Target: the cystatin domain of human histidine-rich glycoprotein, with sequence VSPTDCSAVEPEAEKALDLINKRRRDGYLFQLLRIADAHLDRVENTTVYYLVLDVQESDCSVLSRKYWNDCEPPDSRRPSEIVIGQCKVIATRHSHESQDLRVIDFNCTTSSVSSALA

Starting antibody Fv, numbered sequentially along each chain: VH: QVQLQESGPGLVKPSQTLSLTCSFSGFSVSDPKFILGWIRQPSGKGLEWLAHINYKDDKRYNPSLKSRLTISKDTSKNQVSLKITSVTAADTAVYFCAHRDRIGRSLDYWGQGTLVTVSS VL: DIQMTQSTSSLSASVGDRVTITCRASQSVGLVLNWYQQKPGKAVKLLIYYASLLQSGVPSRFSGSGSGTDYTLTISSLQQEDFATYFCQQANYRATTFGQGTKLEIK

Modelled complex:
Amino acid sequence: VSPTDCSAVEPEAEKALDLINKRRRDGYLFQLLRIADAHLDRVENTTVYYLVLDVQESDCSVLSRKYWNDCEPPDSRRPSEIVIGQCKVIATRHSHESQDLRVIDFNCTTSSVSSALA
Amino acid sequence: QVQLQESGPGLVKPSQTLSLTCSFSGFSVSDPKFILGWIRQPSGKGLEWLAHINYKDDKRYNPSLKSRLTISKDTSKNQVSLKITSVTAADTAVYFCAHRDRIGRSLDYWGQGTLVTVSS
Amino acid sequence: DIQMTQSTSSLSASVGDRVTITCRASQSVGLVLNWYQQKPGKAVKLLIYYASLLQSGVPSRFSGSGSGTDYTLTISSLQQEDFATYFCQQANYRATTFGQGTKLEIK
């Protein structure tokens, strides 16, 4: 497993987040703020991606079935809880048979960054 | 390589409609990475975001100017356009188009800008 | 709308100086704060995104820091090519907004 340049895995990170969002059942679709870490491992004709993604909930419900990049950040005029998170992701791509990325496992932790401080 | 080029009328009379065009290369209007916006800068002043449009024709406008703005794209020409109605001297500015990156919502590519002067 | 304030509109400095430019938001912008460089006659250049991350191709003498409402851009050793105007931008909220700019001039 080797570190890789985060810019080199932007397509994989973007697709992985789309797939994670499709598995979520409540809240709002995550948008990608940065790729905090990226490592890869090449096993035969399979590339395994280990990604850490910093994310923020958008204005789209997970039930909207939208692509996360089509959503917008929250509206500043309506004070609301900003939900940020970090997703640790394991994804794979088979280079000779399938072009599609698969998310093998993920774990997202979230916190609310409340603007309503006491 | 993403490249953006603004064009505009240079001079517009008050009360008329200002029309701007951004020509781009390096991605297509149907690419999900496509999101272009317009930003303006009056002389010696800060930047003001005006509008943006994505590949699906979703449009967002600066709320303070929304009634006067129309953003559109032309898929056959790889162009994004902005119209501003009922212009006044306050609309005199350099107008930029810029690409909004999918990660972090940064404006990673800008055109060089085009000056529009509103004067009788 | 979130107001972004750069308290210094103009700053004089010499080559080799350490320069700090500040930006304050009217409410928290959650690290979704970008910095740009504008030179006369040139396209605007992204320097820093997400408060502290250096854009590809930007020299390492540029750095960003801050959180919440208060952010800074630092140039550790000013070079001749760094004389320009610098803007902050919040992209935490839908109506993205910019600071009014800080012009960095040769002393």

Every structure and outcome here comes from computational prediction, and none has been measured in an assay.

Flagging light Y93S with light R94I: this mutant is predicted to bind far more loosely than the starting Fv, which remains the working design. In CDR-L3, light R94 forms a salt bridge with target D59 and a backbone hydrogen bond with target P74, whereas isoleucine finds no lasting partner. Light Y93 lies against target S76 and I82, and the serine meets R77 instead. The whole binding pose shifts, and the loss cannot be assigned to either mutation alone.

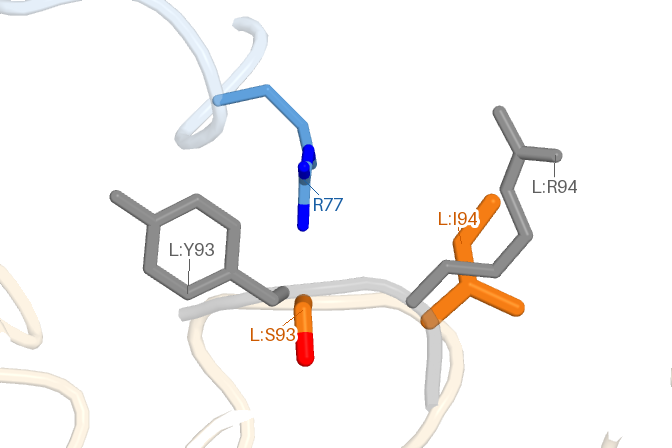
Light Y93S and R94I near target R77, with the old binder laid onto the new pose, old side chains in gray, new ones in orange and target residues in blue. Only one of the repeated predictions is pictured each time, with dashes for its possible hydrogen bonds; some don't hold up in repeat predictions, and the text doesn't count them.

Heavy P32L with light R94K probably renders the binder less potent in the model, and neither is kept. Lysine preserves the salt bridge to target D59 and the backbone bond to P74. In CDR-H1, leucine only grazes target N69, where the proline backbone makes a hydrogen bond. That lost bond may matter, but so might exchanging arginine's broad charged group for lysine's compact one.

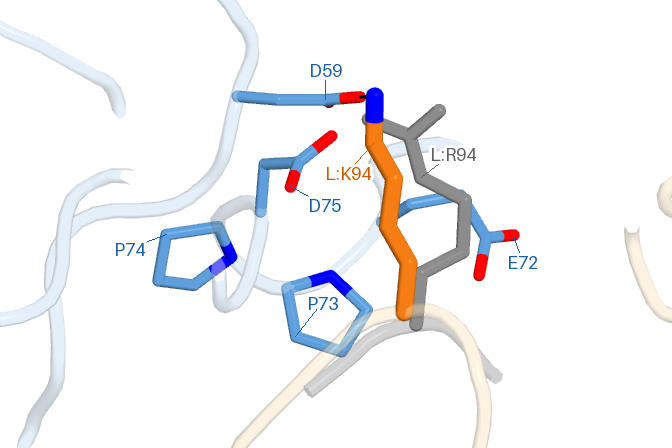
Light R94K with target D59 and E72 to D75.

With heavy I103R and light Y50W in place, predicted binding is about the same, so the working design stands. The tryptophan in CDR-L2 keeps target L33 and R34 and extends to D54 and I84. The arginine in CDR-H3 gives up isoleucine's packing against target E10, L32 and I35, and neighbouring heavy G104 loses its backbone bond to target L33. Gains and losses may cancel.

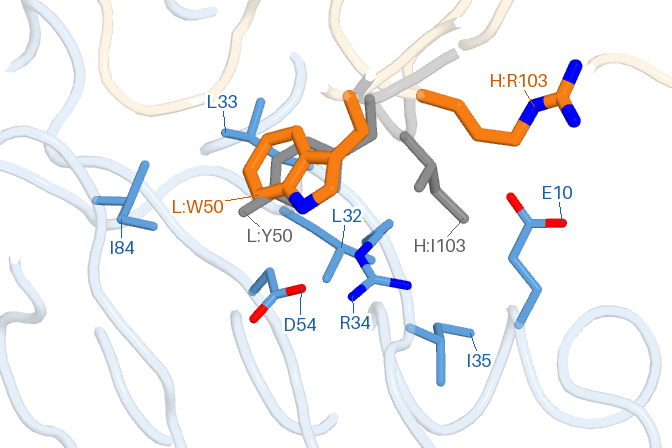
Light Y50W and heavy I103R with target E10, L32 to I35, D54 and I84.

Flagging heavy R60Y, light L53E and light N92Q: predicted tighter, and this mutant becomes the working design. Glutamate at light 53 adds a salt bridge to target R34, a charge that leucine cannot complement. Tyrosine at heavy 60 rests against target E72 as the arginine does. Light 92 trades a hydrogen bond with target Q56 for packing against I82. Any of the three could account for the gain.

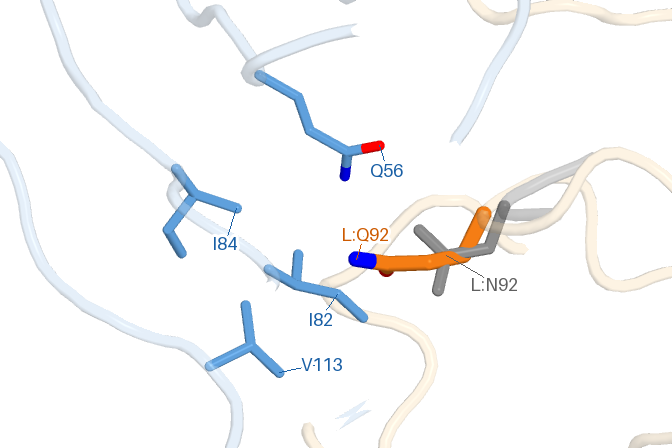
Light N92Q with target Q56, I82, I84 and V113.

Light E53N with light Y93Q is predicted to render the binder slightly more potent, and both are carried forward. Asparagine replaces the salt bridge to target R34 with a hydrogen bond, suggesting that a neutral polar partner suffices there. Glutamine only brushes the target's P73 to R77 loop, where tyrosine sits against P74 and S76 and also reaches I82. These contacts do not explain the small gain.

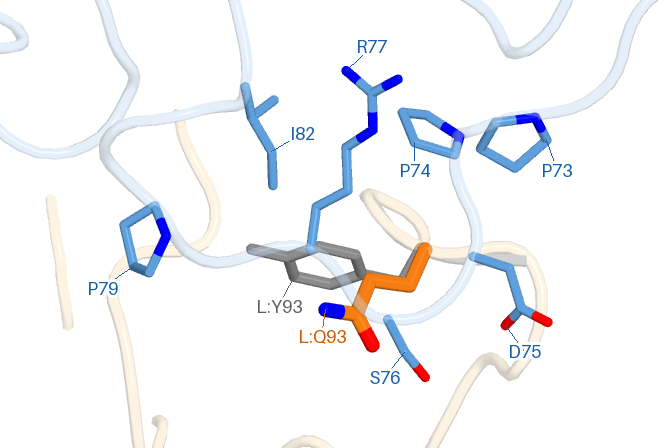
Light Y93Q with target P73 to R77, P79 and I82.

With heavy K59Q, R102P and R105G in place, the binder is expected to bind far worse, and the mutant is dropped. The model cannot place it reliably, so its contacts are unknown. In the working design, heavy R102 pairs with target E14, and heavy R105 hydrogen-bonds to target Q31 and Q56, while heavy K59 has no regular partner. Removing both arginines strips polar contacts from CDR-H3, and proline may also distort that loop.

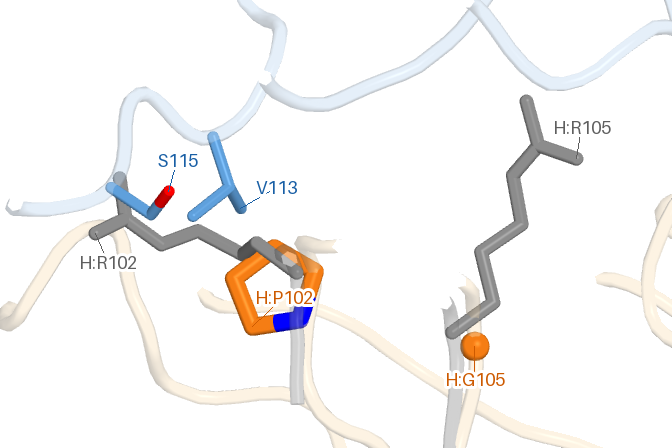
Heavy R102P and R105G near target V113 and S115, with the old binder laid onto the new pose.

Flagging heavy K59T with light Q93Y: computed to be about level with the working design, and not adopted. Heavy 59 makes no persistent contact as either residue. Restoring tyrosine at light 93 brings packing against target D75, S76 and I82, yet no net benefit follows, which suggests that this site has little need of an aromatic ring.

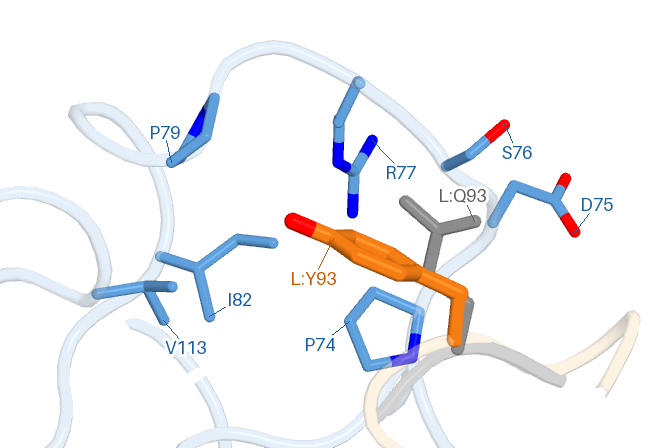
Light Q93Y with target P74 to R77, P79, I82 and V113.

Light V29Q with light Q93S leaves the binder about equally potent in the model, and the working design is unchanged. Glutamine in CDR-L1 just reaches target V113, whereas valine has no consistent target partner. Serine at light 93 skims the same target loop as the glutamine it replaces. Its tolerance here hints that light R94I is the more damaging half of the first mutant, although the backgrounds differ.

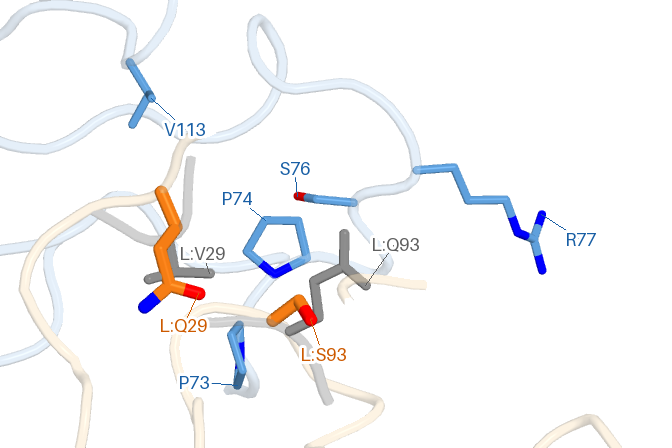
Light Q93S and V29Q with target P73, P74, S76, R77 and V113.

With light Q93Y and R94F in place, modelled binding is much the same, and neither is retained. Phenylalanine loses arginine's salt bridges to target D59, E72 and D75, but still lies along E72, P73 and D75, and its backbone bonds to P74 and S76. The tyrosine contacts target S76, I82 and S115. Packing and backbone bonds along this loop may therefore substitute for charge at light 94.

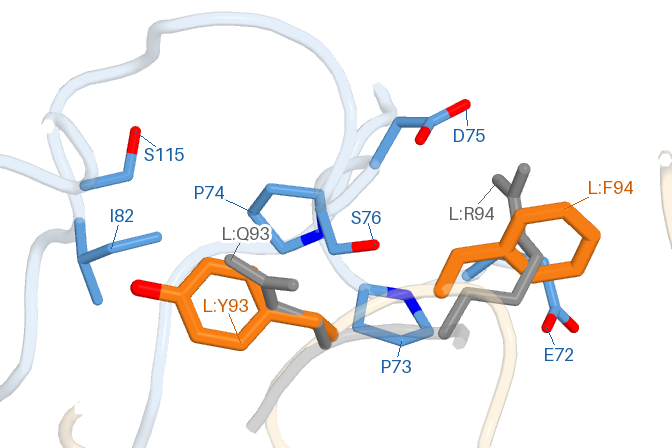
Light R94F and Q93Y with target E72 to S76, I82 and S115.

Flagging heavy H52F with heavy I103R: predicted to be practically indistinguishable from the working design, which stays. Phenylalanine cannot supply histidine's hydrogen bond to target E72, and arginine makes only glancing contact with target E10 and L33 in place of isoleucine's packing. Meanwhile heavy K33 gains salt bridges to E10 and E14 on the target's helix, which may offset these losses.

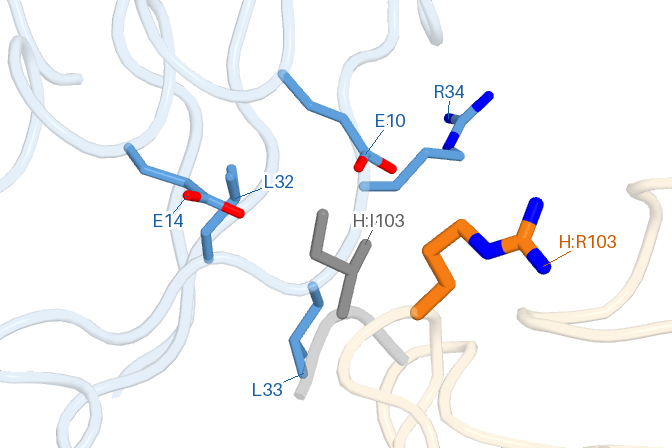
Heavy I103R with target E10, E14 and L32 to R34.

Heavy H52N, heavy Y55R and light Y50Q together render the binder less potent in the prediction, and are set aside. Asparagine at heavy 52 scarcely reaches target E72. Arginine at heavy 55 replaces tyrosine's hydrogen bond and packing at target D70 with a salt bridge. Glutamine at light 50 keeps target L33 and R34 but loses D54. Giving up three rings at once may loosen the fit, and heavy R102 also shifts its salt bridge from target E14 to D70.

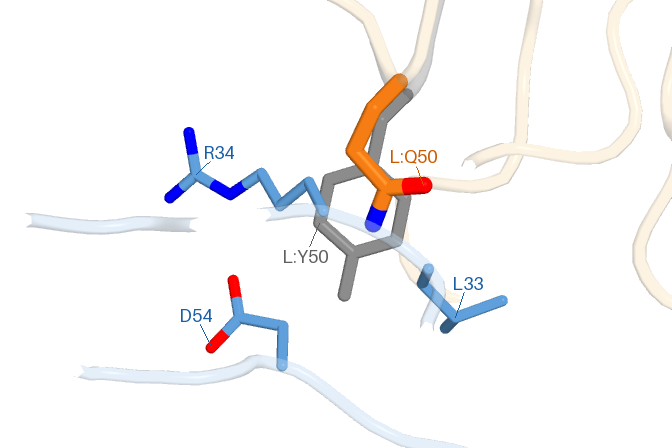
Light Y50Q with target L33, R34 and D54.

With light Q27I and Q93V in place, predicted binding is far worse, and the working design is kept. Beforehand, light Q27 rests against target P79 and light Q93 lightly meets the target's P73 to R77 loop. The mutant yields no dependable bound structure. Both mutations replace a flexible polar side chain with a branched nonpolar one, but the modest old contacts do not explain so large a drop.

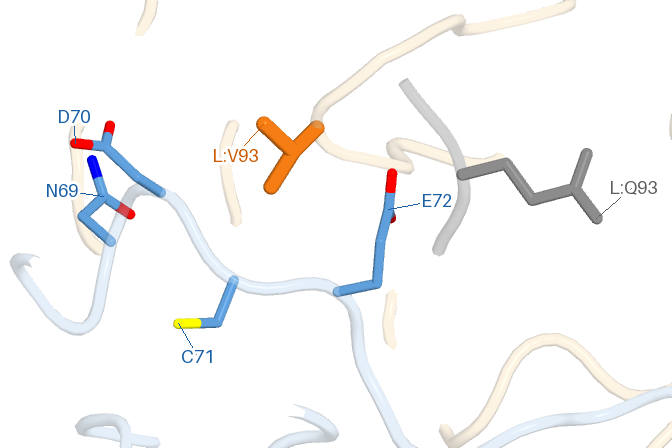
Light Q93V near target N69 to E72, with the old binder laid onto the new pose.

Flagging light Q92L with light Q93V: predicted tighter, and this becomes the working design. Leucine keeps the backbone hydrogen bond to target Q56 and the contact with I82, and adds V113, a plausible match of nonpolar surfaces. Valine settles against target D75 and S76, more closely than glutamine meets this loop. Their shares of the gain are not separated. Since valine is acceptable here, the previous mutant's drop probably involves light Q27I or that particular combination.

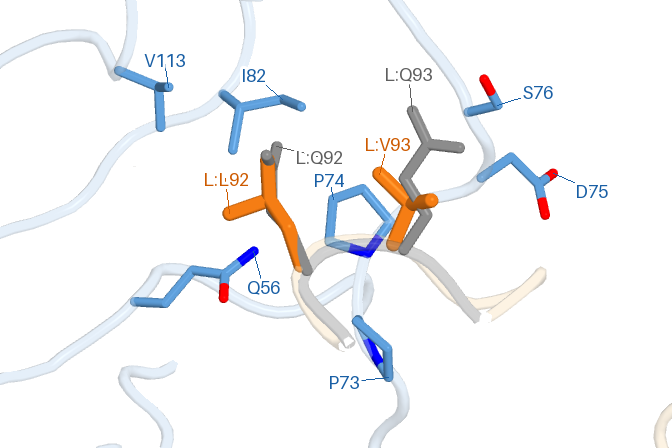
Light Q92L and Q93V with target Q56, P73 to S76, I82 and V113.

Heavy V29A, Y55R and R105N are expected to leave the binder about equally potent, and are not carried forward. Heavy 29 has no stable target contact either way. Arginine at heavy 55 again pairs with target D70, so it is unlikely to be the sole cause of the earlier loss involving it. The shorter asparagine at heavy 105 keeps a hydrogen bond to target Q31 but lets go of Q56 and P73.

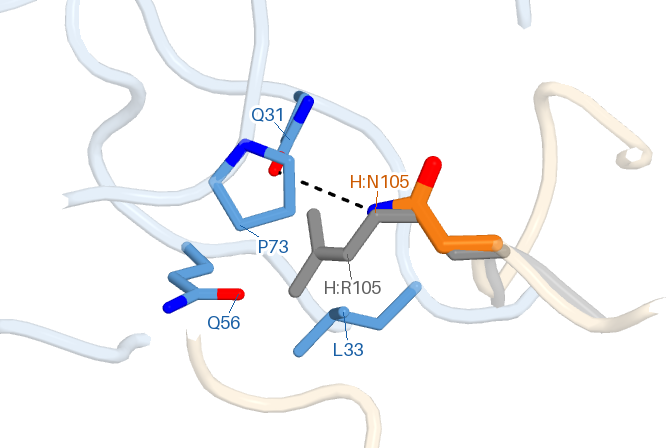
Heavy R105N with target Q31, L33, Q56 and P73.

With heavy K56N, heavy R105G and light V93T in place, computed binding is about the same, and the working design holds. Asparagine turns the salt bridge with target D70 into a hydrogen bond, and threonine keeps target S76 but not D75. Glycine abandons target Q31, Q56 and P73. The lack of a net penalty points to heavy R102P, alone or in combination, as the likelier cause of the earlier large CDR-H3 loss.

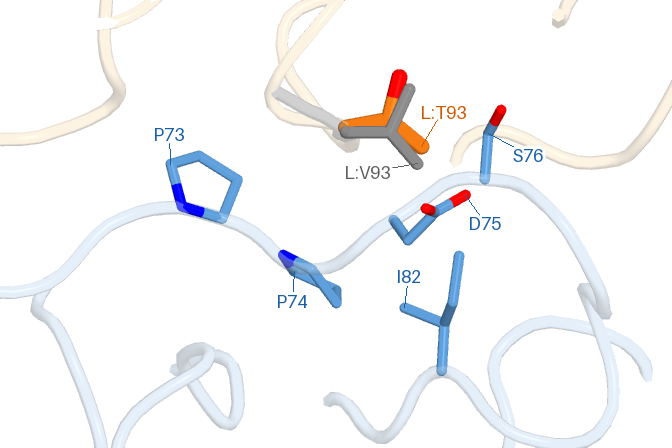
Light V93T with target P73 to S76 and I82.

Flagging heavy R100Y with light G30F: predicted looser than the working design, and discarded. Phenylalanine in CDR-L1 covers target I84 and V113, which glycine hardly reaches. Tyrosine, however, forfeits the salt bridge from heavy 100 to target E72 and finds no replacement. Heavy R102 also loses its bridge to target E14, and heavy G104 its backbone bond to target L32. A disturbed CDR-H3 may outweigh the added nonpolar contact.

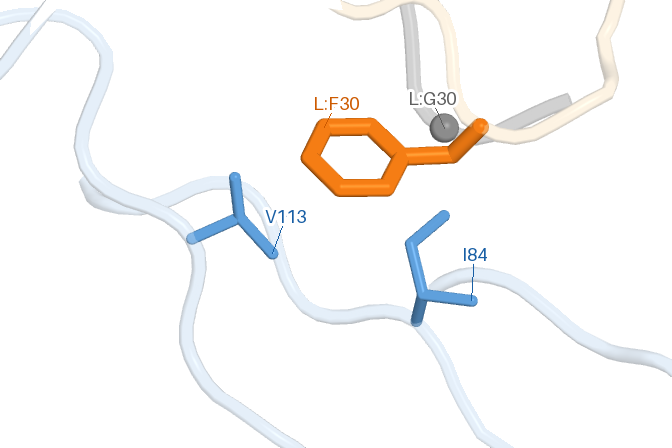
Light G30F with target I84 and V113.

Heavy K56N, heavy I103Y and light Q27M leave predicted potency about equal, and none is kept. Tyrosine retains isoleucine's contacts with target E10 and L32, adds L33 and I35, and hydrogen-bonds to E14. Against that, asparagine loses the salt bridge to target D70, and methionine stays on target P79 but loses glutamine's bond to the R77 backbone. Any benefit from the larger ring may be hidden by those losses.

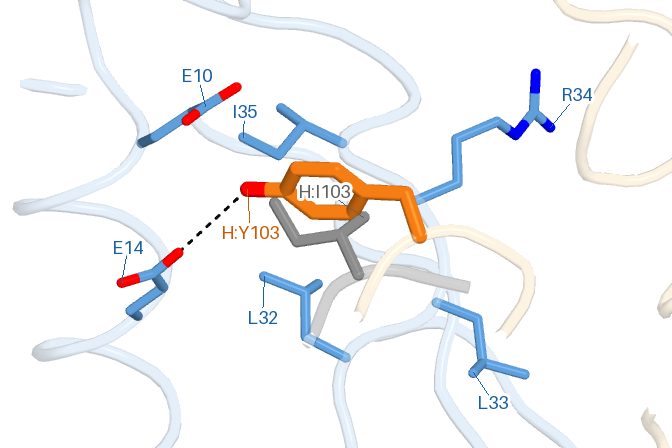
Heavy I103Y with target E10, E14 and L32 to I35.

The best design overall carries heavy R60Y and light L53N, N92L and Y93V relative to the start. It is predicted to bind far better than the starting Fv, with a confidently modelled interface.

Its sequence: VH: QVQLQESGPGLVKPSQTLSLTCSFSGFSVSDPKFILGWIRQPSGKGLEWLAHINYKDDKYYNPSLKSRLTISKDTSKNQVSLKITSVTAADTAVYFCAHRDRIGRSLDYWGQGTLVTVSS VL: DIQMTQSTSSLSASVGDRVTITCRASQSVGLVLNWYQQKPGKAVKLLIYYASNLQSGVPSRFSGSGSGTDYTLTISSLQQEDFATYFCQQALVRATTFGQGTKLEIK

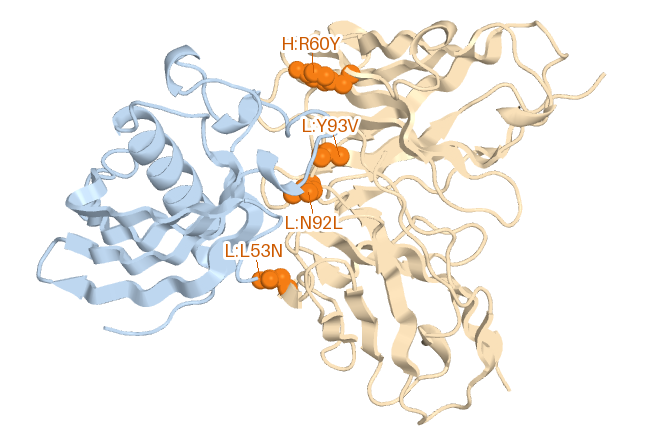
The final complex, with the target in pale blue, the binder in pale orange and side chains that differ from the start as orange spheres.

The predictions favour a binder that meets the target's acidic residues with basic and hydrogen-bonding side chains. Heavy R100 and H52 engage target E72, with heavy Y60 alongside. Heavy Y55 and K56 engage target D70, and heavy R102 pairs with target E14. Light R94 bridges to target D59 and D75 while bonding to the loop backbone. Along the target's L32 to R34 strand, the favoured design offers backbone bonds from heavy G104, an aromatic ring at light 50 and a polar partner for target R34 at light 53. In CDR-L3, the preferred pair is nonpolar: leucine at light 92 against target I82 and V113, with a compact valine at light 93.

Heavy 56, 103 and 105 and light 93 appear tolerant, and extra contacts alone do not ensure better predicted binding. The mutations to avoid, each seen only in combination, are proline at heavy 102, tyrosine at heavy 100 with phenylalanine at light 30, isoleucine at light 27 or 94, and the joint removal of the rings at heavy 52, heavy 55 and light 50.